The target is a DUF6898 domain-containing protein from Parvibaculaceae.

Target sequence: MVGSRKPSGNASTERVYFEFVPRGAYVKVSAVHEGTGTEVSIVGDARVTEADLKRIALRKLEKALADLPKKRR

Starting binder: SGLDFLKNLSVEQFIDFLKGQFKNLIRSEFTDVDLIANIVVYYYRYYLELHGGDTSKIREALREGMREFARAKGKSEEEAIRILEEELA

Predicted complex (target, then binder):
Amino acid sequence: MVGSRKPSGNASTERVYFEFVPRGAYVKVSAVHEGTGTEVSIVGDARVTEADLKRIALRKLEKALADLPKKRR
Amino acid sequence: SGLDFLKNLSVEQFIDFLKGQFKNLIRSEFTDVDLIANIVVYYYRYYLELHGGDTSKIREALREGMREFARAKGKSEEEAIRILEEELA
């Protein structure tokens, strides 16, 4: 079961959902920002901790979110 | 992390490790150059944070591996190098 647990903060538009899909020596990690539907993926080494894989995927997601059209001034 | 063994590798042993990873990735289902660049740059940064040293041989090994991956998957070698350099920046 990929991780579906959400942060205890309960801000629904701030939630990030992670999926981990094992692929042999590697794992495909997807991160989805629920508020915008933005999704990114990375491939990590299966020996890397889940915390580190989440951090990497989150960094890529944050860059993608920063590239979205900004709200008005 | 399960990659702690990289801390004990010489530069040459690390390059051999990278070559092995490229062989594995070529044999894998993955075809996206940007995903491959992400993982190989992760290994590179992880190793360098712990060792330092001459990066020129390691960077050349990354370039050669990316070209080989791109050829094997029918992707542009020039695009693979561009993406690698962006990730290294």

All structures and binding effects described here are computed, and none has been measured.

Round 1 makes the swap N24E in the binder's second helix, where Asn24 rests against the target's Tyr26. The variant ranks about the same as the starting design, which remains the incumbent. Glu24 lies against the same ring, so this contact seems able to take either a neutral amide or an acid.

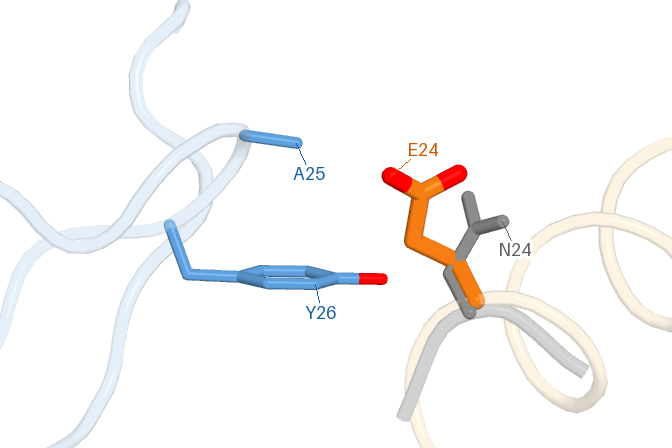
N24E beside the target's Ala25 and Tyr26, with the old side chain in gray, the new one in orange and target residues in blue. Only one of the repeated predictions is pictured each time, with dashes for its possible hydrogen bonds; a bond that most other predictions lack is treated as absent in the text.

Round 2 pairs F17I with F30Y. The binder's Phe17, in helix 2, only grazes the target's Arg47, while Phe30, in a loop, packs against the target's Arg23, Tyr26 and Val43. Computed binding goes down sharply, and the pair is dropped. The variant has no reliable docked position from which to read contacts. A hydroxyl could be hard to accommodate in the largely nonpolar site around Phe30, but either swap may be responsible.

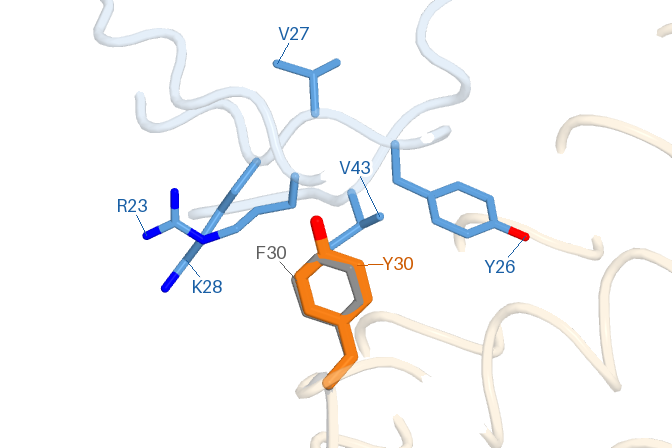
F30Y, with the variant overlaid on the earlier design's pose, near the target's Arg23, Tyr26, Val27, Lys28 and Val43.

Round 3 tries Y44F, removing the hydroxyl from a residue in the binder's third helix that has no lasting contact with the target. This design is predicted to bind better and becomes the incumbent. Phe44 stays clear of the target too. Elsewhere, the binder's Asn38 begins to pack against the target's Ile42, and its Gln21 loses a backbone hydrogen bond to the target's Tyr26. The benefit is probably indirect, perhaps because a less polar ring sits better within the binder and adjusts how helix 3 is presented.

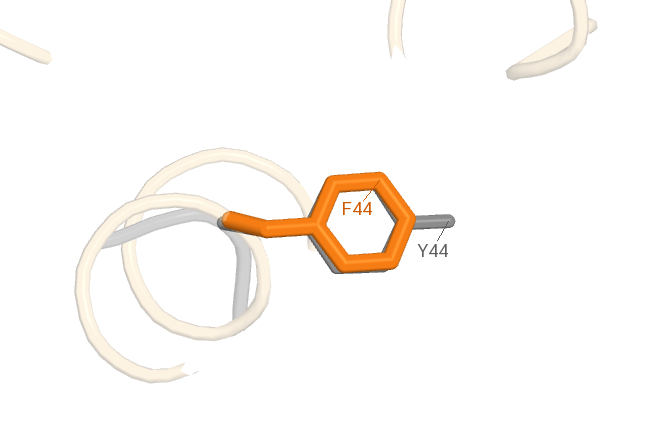
Y44F in the binder, with no target residue near enough to be drawn.

Round 4 combines E29W and Y43S. The binder's loop residue Glu29 forms a salt bridge with the target's Arg23, and Tyr43 in helix 3 both packs against and hydrogen-bonds to the target's Asp45. The result is far inferior by the score and is set aside. No dependable arrangement of the complex emerges. Tryptophan cannot supply the negative charge and serine probably lacks tyrosine's reach, so two polar anchors may go at once, at costs that cannot be separated.

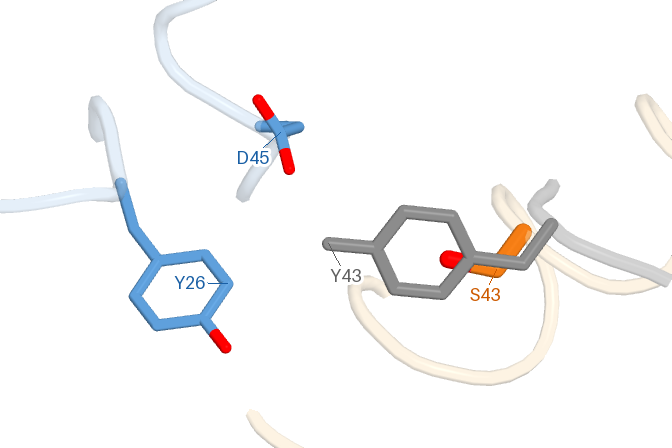
Y43S with the target's Tyr26 and Asp45.

In round 5 the swaps are G2Q and F30Q. The backbone of Gly2, in the binder's opening loop, hydrogen-bonds to that of the target's Arg47, and Phe30 covers the target's Arg23, Tyr26 and Val43. The variant is expected to be a much weaker binder, so the incumbent stays. Its placement on the target is uncertain. Glutamine could restrict a backbone shape that glycine allows, or be too polar to stand in for the ring at position 30, or both.

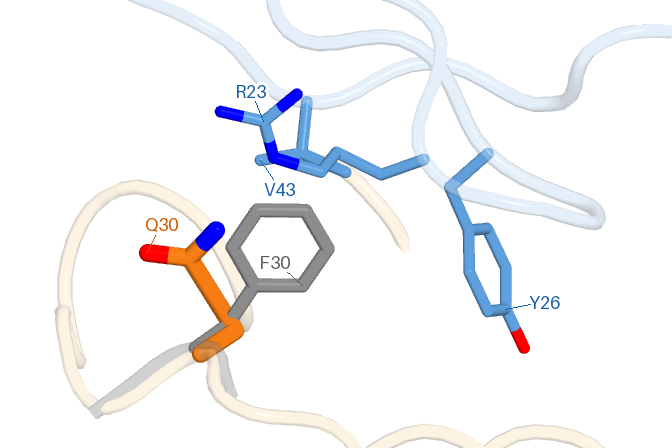
F30Q, superimposed on the earlier design's pose, with the target's Arg23, Tyr26 and Val43.

Round 6 shortens a helix 2 side chain with Q21A. The binder's Gln21 hydrogen-bonds to the target's Tyr26. Computed binding goes down, and the swap is not kept. Ala21 hardly reaches the tyrosine, and packing is also lost between the binder's Phe5, Asn24 and Leu35 and the target's Arg47, Tyr26 and Ser41, respectively. The glutamine's hydrogen bond may help seat the binder as a whole.

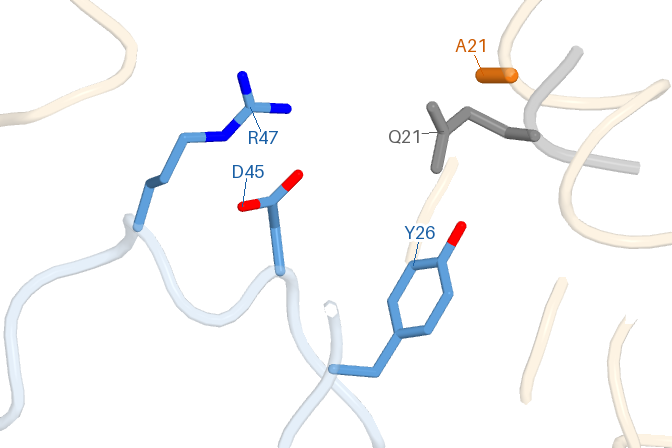
Q21A near the target's Tyr26, Asp45 and Arg47.

Round 7 puts Q21I at the same position, exchanging the amide that bonds to the target's Tyr26 for a branched hydrocarbon. It ranks far worse than the incumbent and is discarded. The model finds no convincing way to dock it. Like alanine, isoleucine has no side-chain group for the hydrogen bond, and its bulk close to the backbone may also crowd the site.

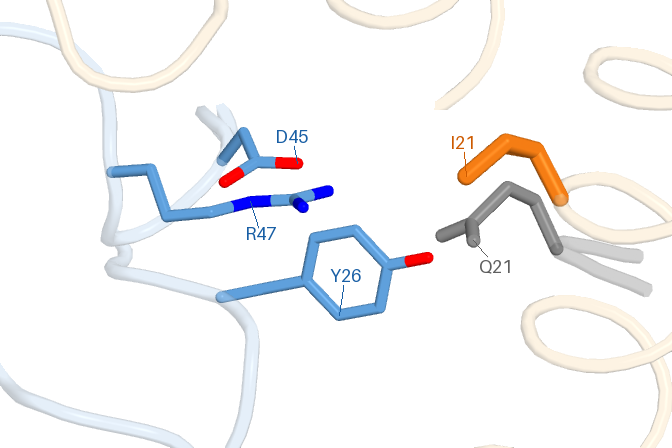
Q21I with the target's Tyr26, Asp45 and Arg47.

Round 8 brings together F17Y and I39M. The binder's Phe17 just brushes the target's Arg47, whereas Ile39 in helix 3 lies across the target's Tyr26, Val43, Gly44 and Asp45. The pair is predicted to bind much worse, leaving the incumbent in place. Tyr17 gains a hydrogen bond to Asp45, and Met39 keeps all the old partners but Asp45. Other hydrogen bonds appear, from the binder's Ser1 to the target's Asp52 and from its Tyr43 to the Asp45 backbone. However, the binder's Leu3 leaves Arg47, and its Asn38 loses both the packing on the target's Ile42 and a hydrogen bond to the target's Lys60. Added hydrogen bonds apparently need not pay off when the fit shifts around them, though neither swap can be singled out.

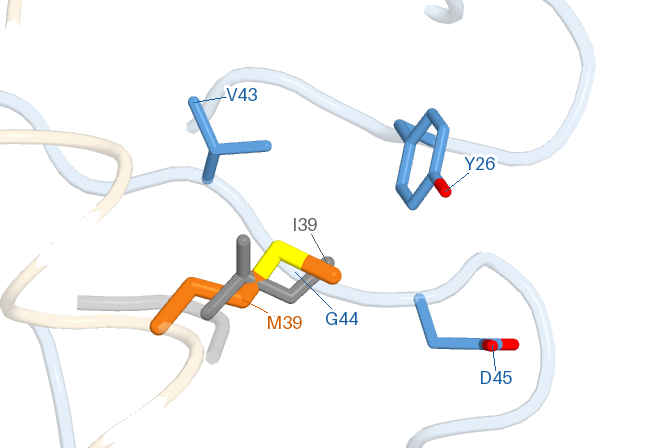
I39M against the target's Tyr26, Val43, Gly44 and Asp45.

Round 9 changes two helix 3 residues with I39W and Y43K. The binder's Ile39 sits on the target's Tyr26 and the strand from Val43 to Asp45, and its Tyr43 hydrogen-bonds to Asp45. By the score this design is greatly inferior, and it goes no further. It yields no trustworthy pose. Tryptophan may be too large to lie against the strand, and lysine, though opposite in charge to Asp45, lacks the ring that packed there. Either could account for the drop.

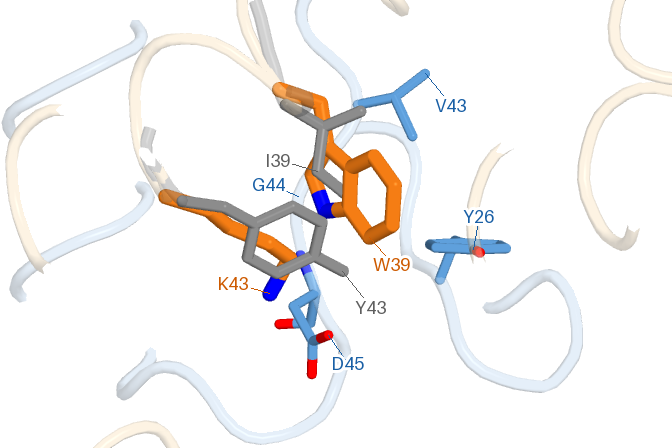
I39W and Y43K, laid over the earlier design's pose, with the target's Tyr26, Val43, Gly44 and Asp45.

Round 10 takes F17I alone, replacing the binder ring that skims the target's Arg47. The variant is expected to be a weaker binder and is not adopted. Ile17 makes no steady contact with the target. So faint a contact is a thin explanation, and the ring may matter more for supporting the binder's own fold. The fall is smaller than in round 2, which suggests that F30Y added harm there, although that round lacked Y44F.

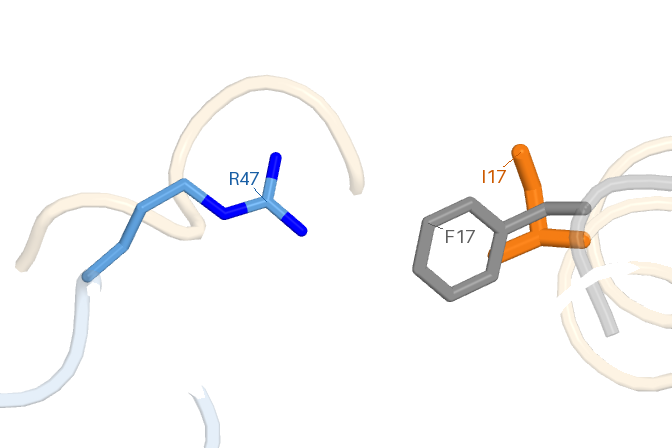
F17I near the target's Arg47.

Round 11 couples F5L with Q21N. Phe5, in the binder's first helix, packs against the target's Arg47, and Gln21 hydrogen-bonds to the target's Tyr26. The pair ranks worse, and the incumbent holds. Asn21 keeps a hydrogen bond to Tyr26 and adds both a backbone hydrogen bond and packing, while Leu5 falls out of contact. The loss of an aromatic face against arginine is a plausible cause, but a cost from the shorter amide cannot be excluded.

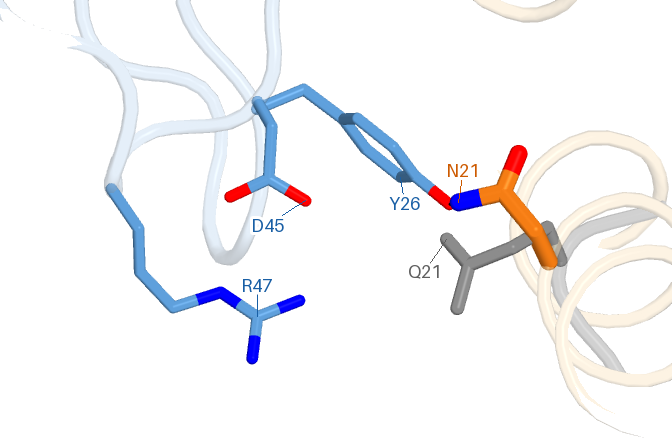
Q21N with the target's Tyr26, Asp45 and Arg47.

Round 12 enlarges a side chain in the binder's opening loop with L3F. Leu3 nestles against the target's Arg47 and Val48. Computed binding drops steeply, and leucine is retained. Phe3 touches both residues and the target's Asp45 as well, while the binder's Asn38 loses its hydrogen bond to the target's Lys60. These contacts do not readily explain so large a fall. Possibly the rigid ring fits poorly and nudges the binder out of position.

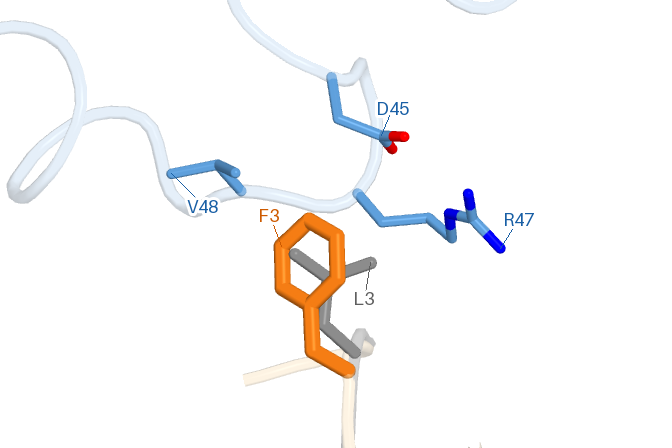
L3F beside the target's Asp45, Arg47 and Val48.

Round 13 tries Q21P on the binder glutamine that hydrogen-bonds to the target's Tyr26. This variant is predicted to bind far worse and is rejected. Pro21 scarcely meets Tyr26, the binder's Phe5 comes off the target's Arg47, and its Asn38 no longer bonds to the target's Lys60. Besides removing the amide, proline probably distorts helix 2, since it has no backbone hydrogen to donate.

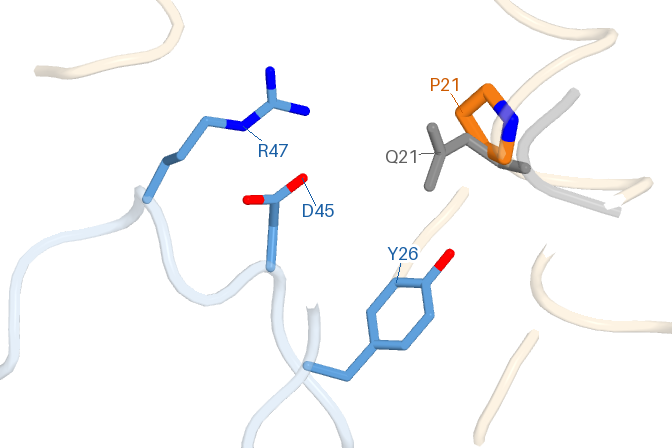
Q21P near the target's Tyr26, Asp45 and Arg47.

Round 14 makes the single swap F30M at the binder ring spanning the target's Arg23, Tyr26 and Val43. The design is inferior by the score, so phenylalanine stays. Met30 still packs against Tyr26 and Val43 but misses Arg23. A flexible nonpolar chain seems to do only part of the job of a broad, flat ring. The much larger falls in the rounds containing tyrosine or glutamine here are consistent with a site that also dislikes polar groups.

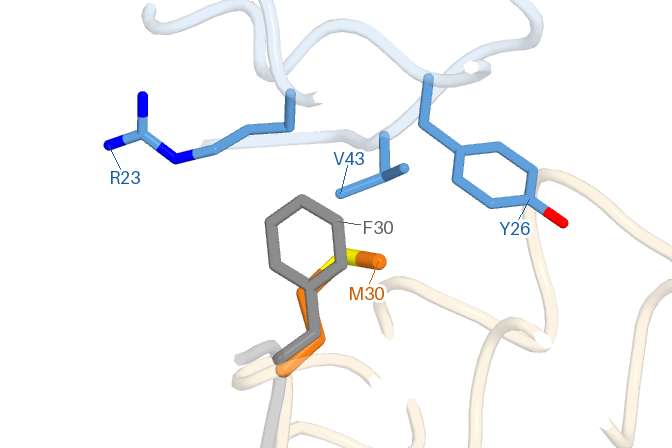
F30M with the target's Arg23, Tyr26 and Val43.

Round 15 moves a side-chain branch with I39L. The binder's Ile39 contacts the target's Tyr26, Val43, Gly44 and Asp45. Computed binding goes up, and this variant is the new incumbent. Leu39 packs against the first three but not Asp45, and the binder's Asn38 slips off the target's Ile42, so added contacts are not the reason. Leucine favors a helix more than isoleucine does and may suit the shape of this surface better. Met39 had the same partners in round 8, so missing Asp45 is unlikely to explain that result on its own.

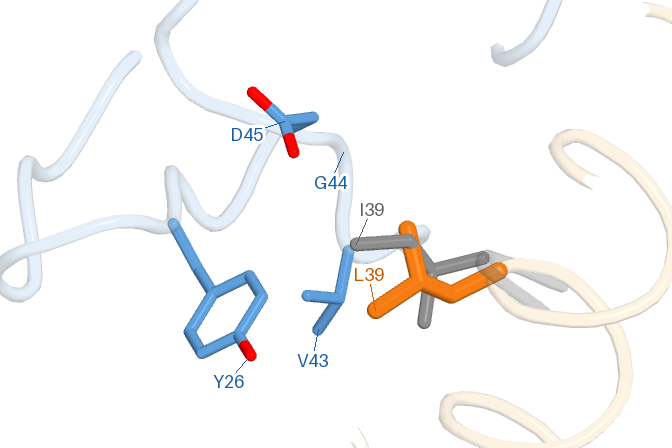
I39L against the target's Tyr26, Val43, Gly44 and Asp45.

Round 16 applies N38T and H51N, both in the binder's helix 3. Asn38 now only lightly touches the target's Ile42 and Ile56, and His51 has no consistent contact with the target. The design is expected to be a stronger binder, and both swaps are carried forward. Thr38 packs against Ile42, while Asn51 remains off the interface. The binder's Leu39 now reaches the target's Asp45, and its Tyr42 gains a hydrogen bond to the target's Asp52. The binder's Leu3 and Glu29 give up packing on the target's Asp45 and Arg23, respectively. Threonine's methyl group plausibly suits the nonpolar Ile42, but the gain belongs to the pair.

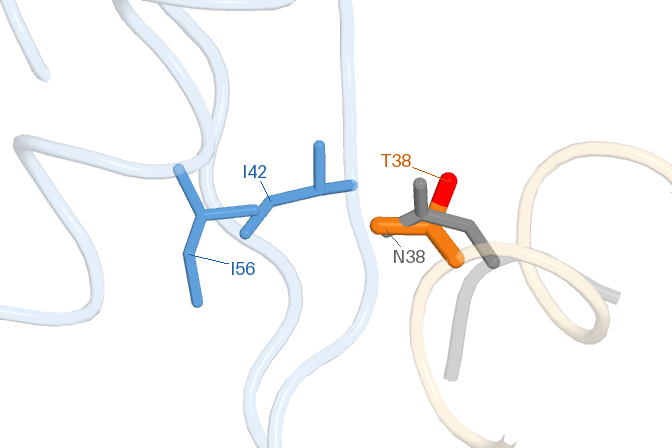
N38T beside the target's Ile42 and Ile56.

Round 17 joins L35E to I81V. The binder's Leu35, in helix 3, lies along the target's Ser41, Ile42 and Val43, and Ile81, in helix 5, makes no steady contact. Computed binding is essentially unchanged, and the incumbent stands. Glu35 keeps that packing and adds a salt bridge to the target's Lys28 and a hydrogen bond to Ser41, while Val81 stays out of contact. The cost of taking a charged group out of water may cancel the new bonds, or the two swaps may offset each other.

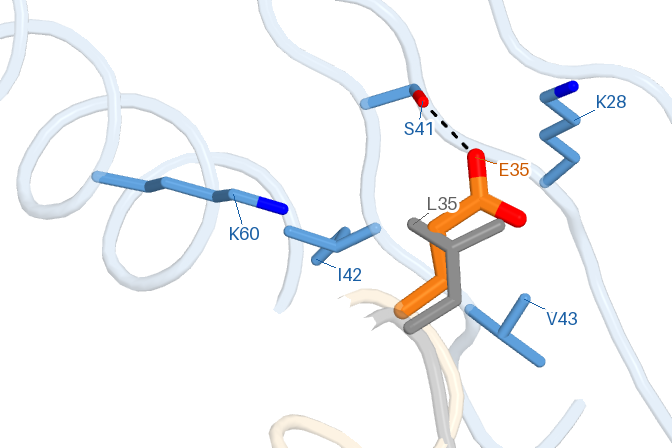
L35E with the target's Lys28, Ser41, Ile42, Val43 and Lys60.

Round 18 repeats Q21A on the present incumbent, whose Gln21 still hydrogen-bonds to the target's Tyr26. It ranks worse and is not taken up. Ala21 again makes only glancing contact, this time without other losses, which strengthens the inference that the glutamine's own interaction matters.

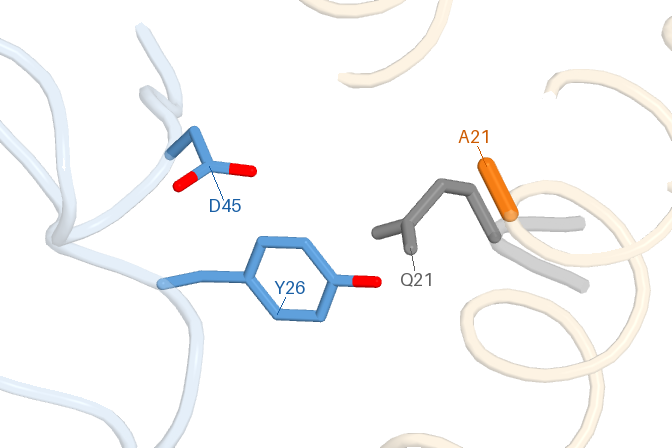
Q21A near the target's Tyr26 and Asp45.

The best design overall is the incumbent from round 16, carrying Y44F, I39L, N38T and H51N. It ranks far better than the start, and its interface is predicted with confidence.

Final binder: SGLDFLKNLSVEQFIDFLKGQFKNLIRSEFTDVDLIATLVVYYFRYYLELNGGDTSKIREALREGMREFARAKGKSEEEAIRILEEELA

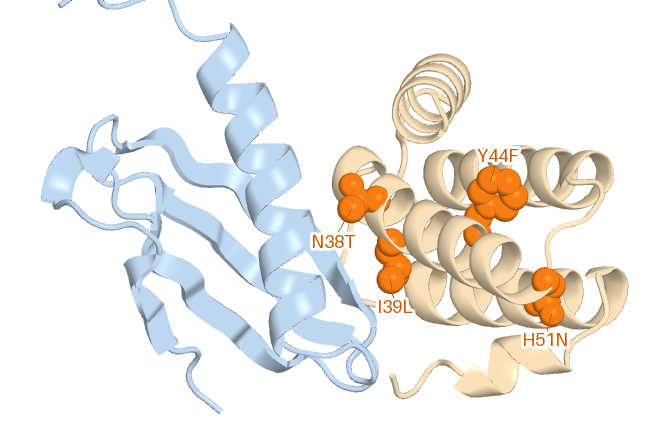
The whole final complex, with the target in pale blue, the binder in pale orange and the side chains that differ from the start as orange spheres.

The predictions favor a binder that surrounds the target's Tyr26 and covers its strand from Ser41 to Asp45. Around Tyr26, they prefer a hydrogen-bonding glutamine at binder position 21 and a phenylalanine at 30 that also reaches the target's Arg23 and Val43. The binder's Asn24 and Leu25 add packing, and position 24 tolerates glutamate. Along the strand, they favor moderately sized side chains, with leucine at binder position 39, leucine or possibly glutamate at 35, and threonine at 38, which was tested only alongside H51N. At the target's Arg47 and Val48, the favored design keeps its own Gly2 for a backbone hydrogen bond and Leu3 and Phe5 for packing.

Polar partners complete the modelled interface: the binder's Glu29 and Asp34 pair with the target's Arg23 and Lys60, its Tyr43 bonds to the target's Asp45, and its Tyr42 bonds to the target's Asp52 while packing on Val48 and Ile56. None of these four was changed alone, so their individual worth is unknown. Residues with little or no target contact count too, with phenylalanine preferred at both binder positions 17 and 44.

The predictions argue against alanine, isoleucine or proline at binder position 21, phenylalanine at 3 and methionine at 30. From paired swaps, they also caution against polar groups at 30, tryptophan at 39 and giving up Glu29 or Tyr43. Extra hydrogen bonds or salt bridges do not by themselves raise computed binding, which here favors conservative swaps that preserve the existing fit.